The target is the CST complex subunit Ten1 from Xylaria, possibly just one domain of it: MSNGPLPSERTLLSALCKKQIGDKVRFLGCVTDYSTHSGQITLKHRCPKEDGDIEALVDVNLLLKSLKSEQTDLGQWIHVIGYITFLNRTSSSSKITPRVGVQALVLWIARDLDLGTYEKSMLADAN

Our starting binder is a nanobody of 112 residues: EVQLVESGGGLVQAGGSLRLSCVASGIIVETRMMAWYRQPPGNERDWVATIWLDRTYYADSVKGRFTVSRDNAKNTLYLQMNSLEPEDTATYYCWDSRTKIWGQGTLVTVSS

Co-folded model of the target and the binder:
């Protein structure tokens, strides 16, 4: 019981930069890039109204044997459970997009996703 | 009781190299997600590098110049710093992500 893995914290992707390295998180994001060379998926979650451009750089190297091409298609929405591996703060001198690294343990396609409902649910849980 | 002890800091000329050590007790470095941070004078701690199992990650400002590694037999984490710049001047800390324990730090001063 006390020796089990830490429970994942459901977190908006935009709030990942407020976490610490080693935190276990669960979040939803849209695939904007996939590098097979590095085994990295880039995820974003922004509604049509623009906000910060936080990128989650998701290391999927532990999952390569089980990944399906559908899970890495550009524009696909996926859930990720993983550990924060780095938090890259923006440089004060440039417009560098903040980046958060995540080592994925599990990911799956968000079937029948309603972003509005998801976002309302996440804001309600914050209270 | 977890203890992390950094060493290897000092004064070095720009362009030089330095290797920092973090000797750990109370945890097994081989299996832990651990990180190096640095705190420049008068500033907050900034992330430098993370190591977990066989994966390493680096801040953009140090990528290609710094290498994090470990020696499992000595239960020690290393940070090799090459091509040092005055902007690398900081107190360097190692950090264990599970216990959230910091070392006491080791000062690196890079002179031009």
């Amino acid at each position: 019981m006390s020796n089990g893995p830490l429970p994942s914290e459901r977190t908006l992707l935009s709030a990942l930069c407020k976490k610490q390295i080693g935190d276990k998180v669960r979040f939803l994001g849209c695939v904007t890039d996939y590098s097979t060379h590095s085994g990295q998926i880039t995820l974003k979650h922004r509604c049509p109204k623009e906000d910060g451009d936080i990128e989650a750089l998701v290391d999927v190297n532990l999952l390569l044997k089980s990944l399906k091409s559908e899970q890495t298609d550009l524009g696909q929405w996926i859930h990720v459970i993983g550990y924060i591996t780095f938090l890259n703060r923006t440089s004060s001198s440039s417009k560098i997009t903040p980046r958060v690294g995540v080592q994925a343990l599990v990911l799956w396609i968000a079937r029948d996703l309603d972003l509005g409902t998801y976002e309302k649910s996440m804001l309600a849980d914050a209270n | 009781e977890v203890q992390l002890v950094e060493s290897g800091g000092g004064l070095v000329q720009a362009g030089g190299s330095l290797r920092l050590s973090c000797v750990a007790s109370g945890i097994i470095v081989e299996t832990r997600m651990m990180a190096w941070y640095r705190q420049p004078p008068g500033n907050e701690r900034d992330w430098v590098a993370t190591i977990w199992l066989d994966r390493t990650y680096y801040a953009d400002s140090v990528k290609g110049r710094f290498t994090v590694s470990r020696d499992n037999a000595k239960n020690t984490l290393y940070l090799q710093m090459n091509s040092l710049e005055p902007e690398d001047t900081a107190t360097y800390y190692c950090w264990d992500s599970r216990t959230k324990i910091w070392g006491q730090g080791t000062l690196v001063t890079v002179s031009s």

The site spans strand residues of the target, including G22, D23, D59, Y83, T85, F86 and Q103, and its loop residues Q20, I21, N61 and L62. The nanobody meets it with all three CDRs and part of its framework. We number each chain sequentially, without an antibody scheme.

Every structure here is computed, and every statement about binding comes from a predicted rating of the interface, with nothing measured. Each variant is built on the current lead, initially the starting design, and compared with it.

## A59Y+S97F

We begin with two small binder residues turning aromatic. A59 in CDR2 grazes the target's N88, and S97 in CDR3 rests against the target's I21. The variant is predicted to bind far more weakly, and it has no reliable placement on the target. Either ring might crowd the interface, but we cannot tell which is responsible.

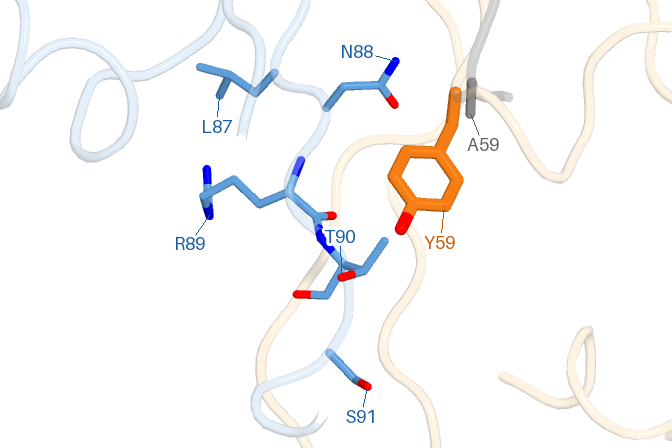
A59Y near target residues L87 to S91, with the old side chain in gray, the new one in orange and the target's residues in blue. These views use one predicted model apiece and draw its polar contacts as dashes; the description keeps to bonds found in a majority of the models.

## T50N+S97N

T50 in CDR2 lies against the target's T85 and hydrogen-bonds to its backbone, while S97 touches the target's I21. With asparagine at both positions, predicted binding is much weaker and the complex is uncertain. An amide may miss the geometry of threonine's hydrogen bond, or sit poorly beside a hydrophobic isoleucine.

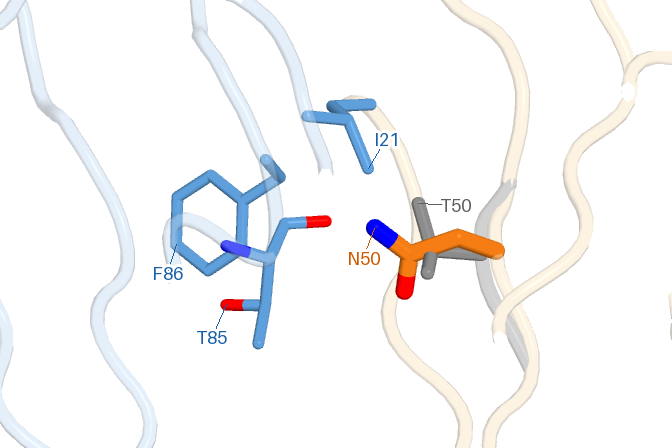
T50N, overlaid on the earlier pose, with the target's I21, T85 and F86.

## W52V+S97Y

W52 in CDR2 spreads its ring over the target's Y83 and Q103. Here it shrinks to valine, while S97, beside the target's I21, grows to tyrosine. The pair is predicted to bind far more weakly, with no dependable pose. Lost surface at 52 and added bulk at 97 are both possible causes.

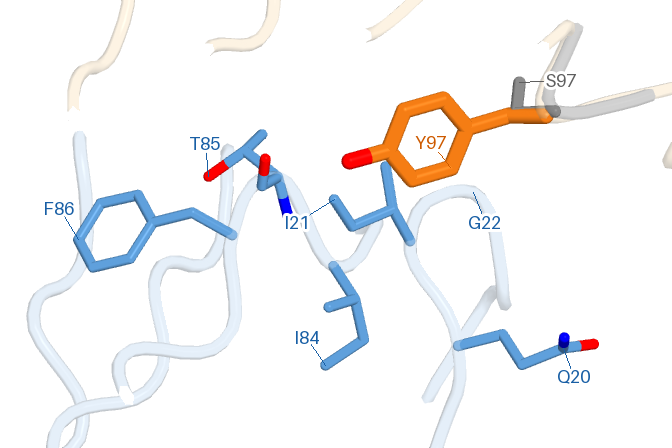
S97Y, overlaid on the earlier pose, among the target's Q20 to G22 and I84 to F86.

## M33T+T50Q

M33 in CDR1 reaches the target's I21, G22 and T85, and T50 holds the backbone of that same T85. We get much weaker predicted binding and no trustworthy arrangement. Threonine is shorter and more polar than methionine, and glutamine is longer than threonine, so the fit around the target's T85 may suffer from either side.

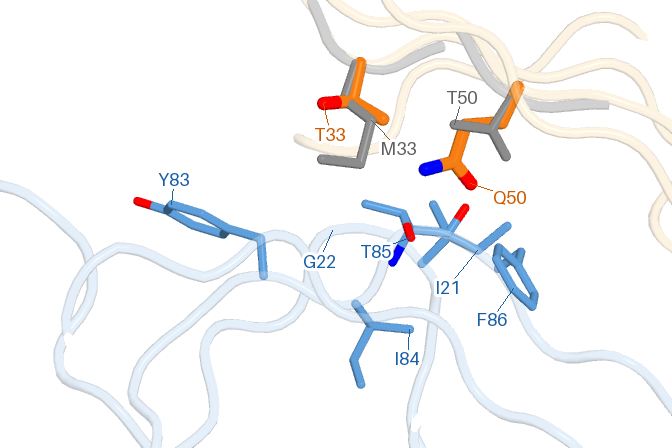
M33T+T50Q, overlaid on the earlier pose, with the target's I21, G22 and Y83 to F86.

## R55Y+K100N

Now we remove two positive charges. R55 in CDR2 forms a salt bridge with the target's D59, and K100 in CDR3 forms one with the target's D23. This variant is expected to bind far more weakly, and its position on the target is unresolved. Losing charge pairing is a plausible cause, though the two bridges need not matter equally.

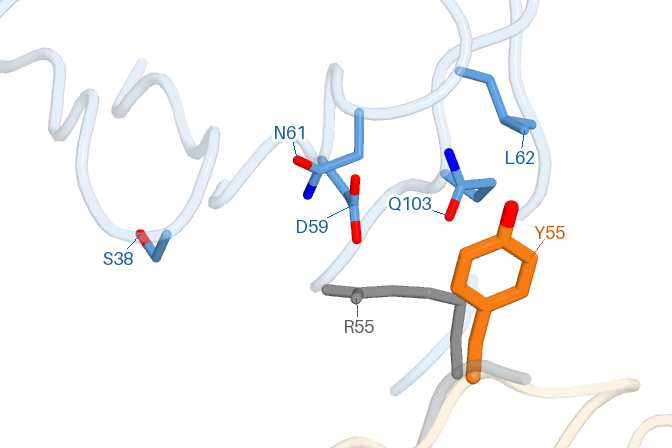
R55Y with the target's D59, N61, L62 and Q103.

## M33Y+R98M

M33, against the target's I21, G22 and T85, becomes tyrosine, and R98 in CDR3, which has no steady partner, becomes methionine. Predicted binding weakens sharply, leaving no credible pose. A rigid ring may not fit where flexible methionine does, although an indirect effect through CDR3 is also possible.

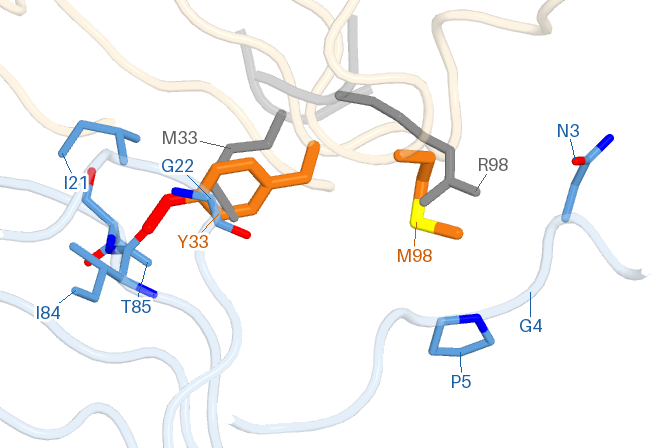
M33Y+R98M with the target's N3 to P5, I21, G22, I84 and T85.

## M33I+W52V

Both positions take branched hydrophobic side chains. Beforehand, M33 touches the target's I21, G22 and T85, and W52 covers the target's Y83 and Q103. The variant is predicted to bind more tightly and becomes the current lead.

I33 now nestles against the target's G22 and Y83. V52 touches the target's Q103 and hydrogen-bonds to it through its own backbone. The binder's K100 trades its bridge to the target's D23 for a hydrogen bond to the target's Q20. The mutations may be complementary, with isoleucine taking over the tyrosine contact that tryptophan gives up. Notice that W52V fares very differently here than alongside S97Y.

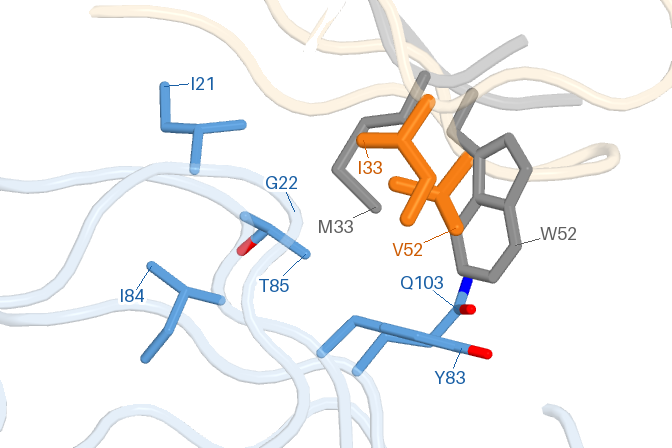
M33I+W52V with the target's I21, G22, Y83, T85 and Q103.

## Y57G+R98K

Y57 in CDR2 lies across the target's D59, T85 and F86 and hydrogen-bonds to its D59 and Q103. R98 has no lasting contact. The prediction is far weaker binding, with no settled pose. Glycine removes the entire ring and makes the backbone more flexible, so it seems a likelier cause than the conservative change to lysine.

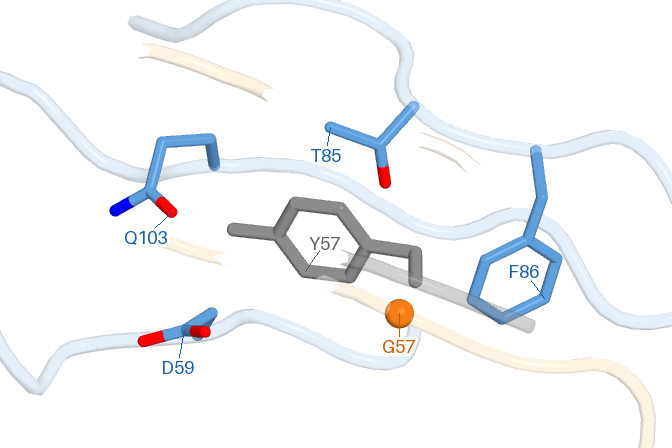
Y57G with the target's D59, T85, F86 and Q103.

## I33L+Y57E

I33, against the target's G22 and Y83, becomes its isomer leucine. Y57, on the target's D59, T85, F86 and Q103, becomes glutamate. Together they are predicted to bind much more weakly, and the placement is unreliable. An acid beside the target's D59 could be repelled, while leucine's different branching may also contribute.

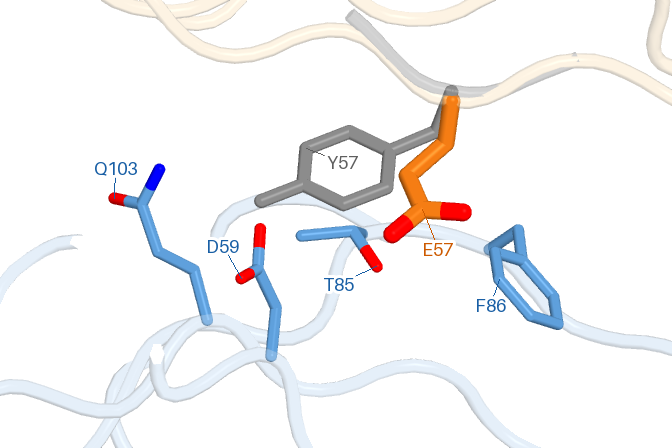
Y57E, overlaid on the earlier pose, with the target's D59, T85, F86 and Q103.

## I33R+S97G

Arginine replaces I33 at the target's G22 and Y83, and glycine replaces S97, which now only brushes the target's I21 and G22. Binding is computed to be far weaker, without a convincing complex. A long, charged side chain may be hard to bury at 33, and glycine could loosen CDR3.

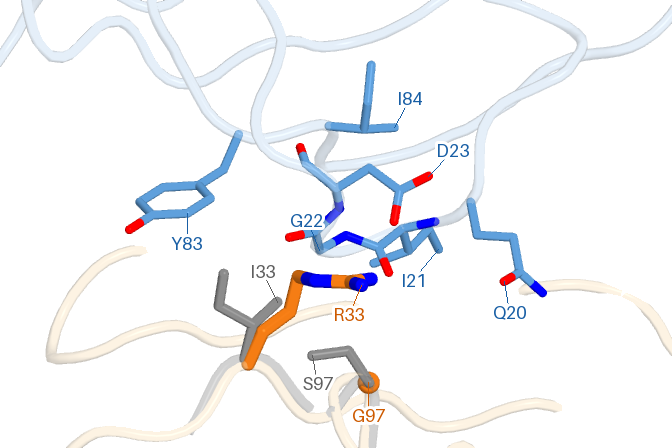
I33R+S97G, overlaid on the earlier pose, with the target's Q20 to D23, Y83 and I84.

## L53A

L53 in CDR2 makes only glancing contact with the target's L62 and Q103. Trimming it to alanine gives much weaker predicted binding. A53 has no steady contact, the binder's V52 loses its backbone hydrogen bond to the target's Q103, and K100 regains its bridge to the target's D23. These small shifts hardly explain so large a loss. Perhaps leucine helps shape CDR2.

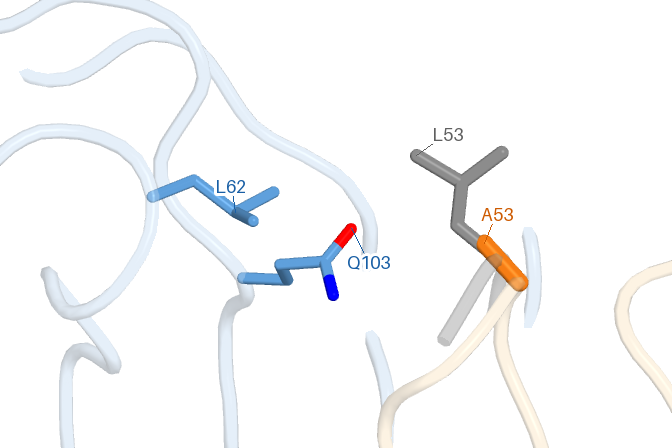
L53A with the target's L62 and Q103.

## T50A+R55D

T50 hydrogen-bonds to the backbone of the target's T85, while R55 pairs with the target's D59 and leans on its N61. With the hydroxyl gone and the charge reversed, the variant is predicted to bind more weakly.

The pose shifts. A50 touches the target's I21, and D55 finds no steady partner. The binder's A35 and Y37 gain contacts with the target's I21 and Q20 respectively, but V52 leaves the target's Q103 and Y57 loses its hydrogen bond to the target's D59. The nanobody seems to slide toward the I21 loop as CDR2 loosens its grip, and either mutation could drive that.

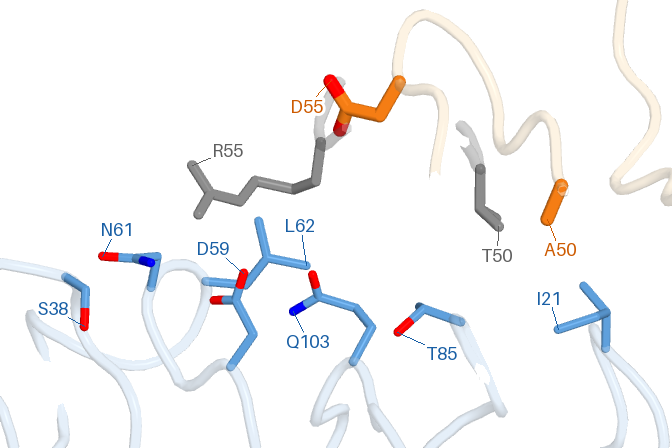
T50A+R55D with the target's I21, D59, N61, L62, T85 and Q103.

## Y57W

Here we enlarge the ring of Y57, which contacts the target's D59, T85, F86 and Q103. Tryptophan is predicted to bind far more weakly. It keeps the target's T85 and F86 but loses D59 and Q103. The binder's V52 also lets go of the target's Q103, although K100 gains contacts with the target's Q20 and D23. The larger ring may hold CDR2 away from the strands.

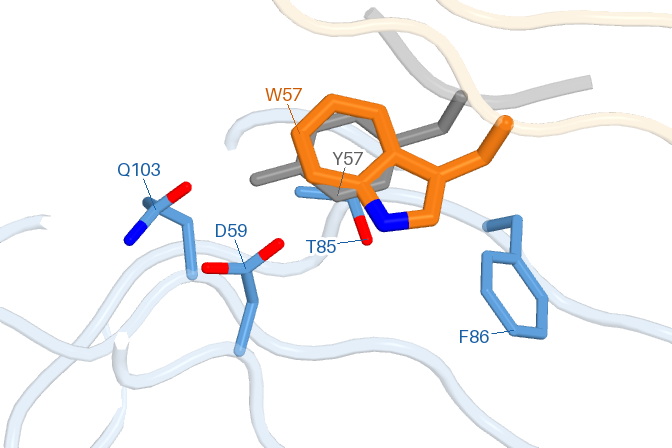
Y57W with the target's D59, T85, F86 and Q103.

## Y57F

This mutation removes only the hydroxyl of Y57, the residue that hydrogen-bonds to the target's D59 and Q103 and covers its T85 and F86. The result is predicted to bind more tightly, so we carry it forward as the current lead.

F57 rests against all of those residues, and the binder's R55 gains contact with the target's L62 and Q103. The binder loses V52's backbone hydrogen bond, as well as a salt bridge from its D60 to the target's R99. Ring fit apparently matters more than the hydroxyl, whose bonds may not repay the cost of shedding water.

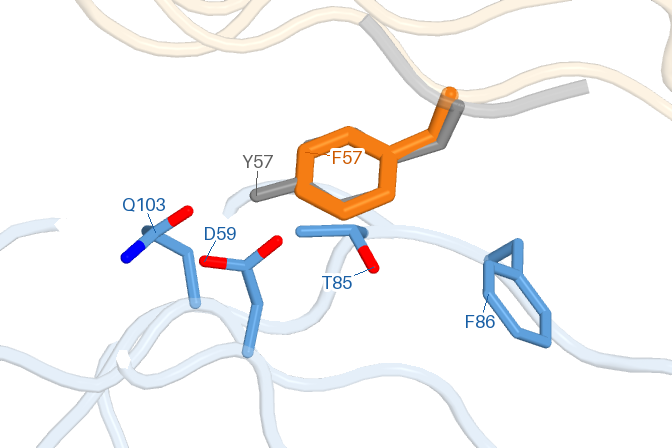
Y57F with the target's D59, T85, F86 and Q103.

## L53S+F57E

L53 skims the target's L62 and L105, and F57 sits on its D59, T85, F86 and Q103. Making both polar leads to much weaker predicted binding. The nanobody adopts a different pose, in which S53 hydrogen-bonds to the backbone of the target's L115, and E57 touches the target's C30 and pairs with its R46. The move suggests that the original site no longer suits this CDR2.

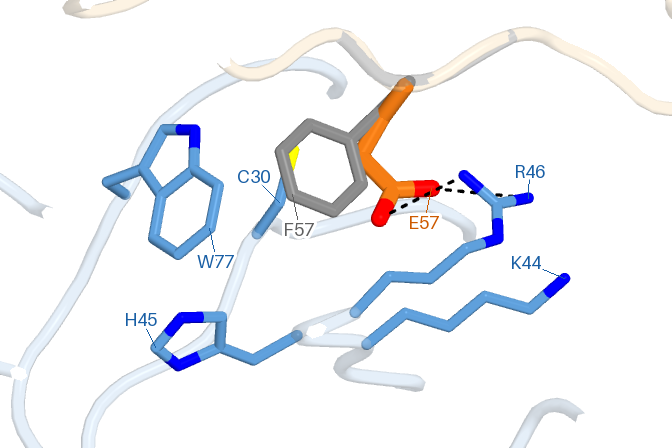
F57E, with the old binder overlaid on the new pose, beside the target's C30, K44 to R46 and W77.

## V52F+R98E

V52, touching the target's Q103, becomes phenylalanine, and R98, still without a steady partner, becomes glutamate. Predicted binding is tighter, and this pair joins the current lead.

F52 reaches the target's Y83 as well as Q103, while E98 makes no lasting contact. The binder's F57 gives up the target's Q103, and K100 loses its hydrogen bond to the target's Q20. Renewed aromatic contact with the target's Y83 is an appealing explanation, but the charge reversal could also help at a distance.

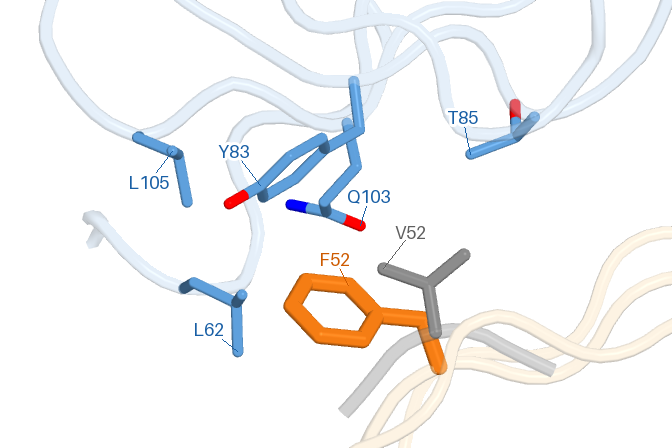
V52F with the target's L62, Y83, T85, Q103 and L105.

## R55T

R55 bridges to the target's D59 and stretches along its N61, L62 and Q103. Threonine in its place is predicted to bind far more weakly. T55 hydrogen-bonds to the target's Q103, but the salt bridge and the packing are gone. Arginine's charge and reach both probably matter, which also fits the earlier variants with tyrosine and aspartate here.

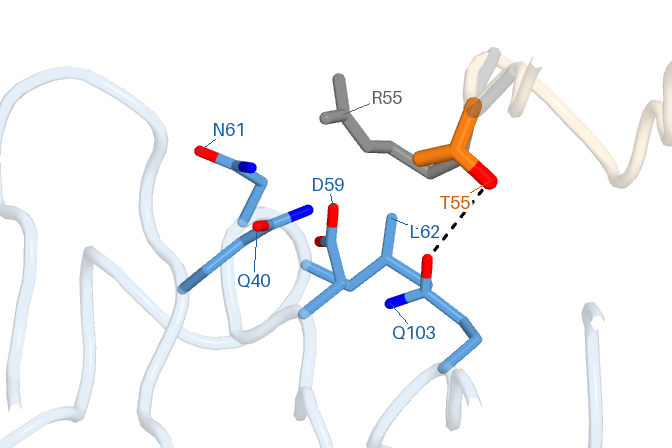
R55T with the target's Q40, D59, N61, L62 and Q103.

## S97V

S97, in light contact with the target's I21 and G22, becomes valine. This modest mutation is expected to bind much more weakly, and no reliable pose emerges. Serine's slight contacts do not explain that. Tight space or a role in shaping CDR3 might, and the latter would also fit the glycine variant.

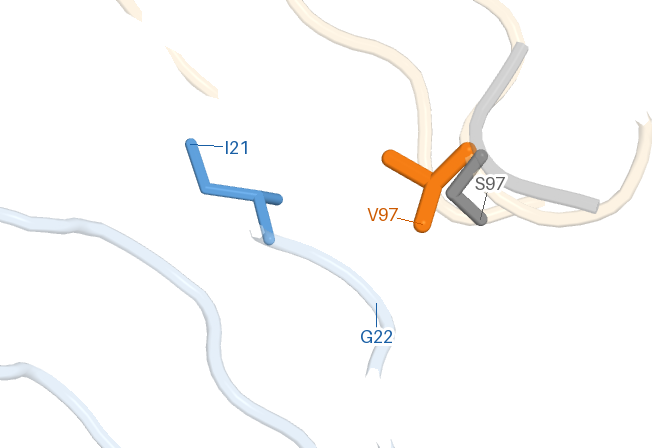
S97V with the target's I21 and G22.

## What this target wants

The best design overall carries M33I+W52F+Y57F+R98E. It has a confidently modelled interface and is predicted to bind far more tightly than the start.

Its sequence is: EVQLVESGGGLVQAGGSLRLSCVASGIIVETRIMAWYRQPPGNERDWVATIFLDRTFYADSVKGRFTVSRDNAKNTLYLQMNSLEPEDTATYYCWDSETKIWGQGTLVTVSS

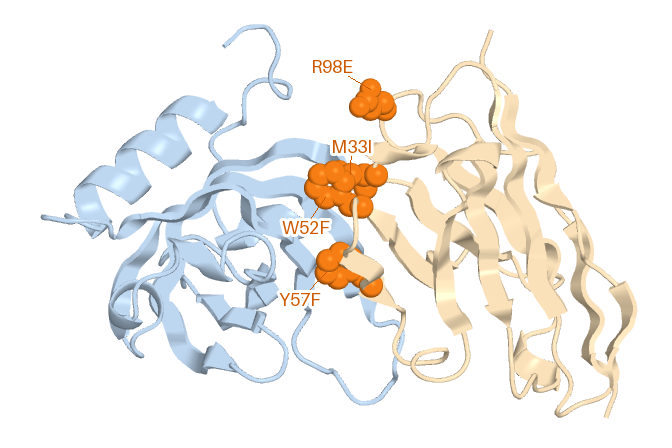
The whole final complex, with the target in pale blue, the binder in pale orange and side chains that differ from the start as orange spheres.

The predictions favor an interface carried largely by CDR2. At binder position 57 they favor phenylalanine over the target's D59, T85 and F86. At 55 they favor arginine, long and positive, pairing with the target's D59. They also favor keeping T50, whose small polar side chain bonds to the backbone of the target's T85.

Around the target's G22, Y83 and Q103, the preference is for hydrophobic shapes, with isoleucine at 33 and phenylalanine at 52. The binder's W47 and W95 cover the target's I21, though neither is varied here. The evidence for positions 33, 50 and 52 comes only from paired mutations, and E98 has no demonstrated benefit of its own.

The predictions argue against tryptophan, glycine or an acid at 57, against a short or acidic residue at 55, and against trimming L53 or replacing S97, however lightly those two touch the target. They favor close fit and the charge pair with the target's D59 over keeping every hydrogen bond.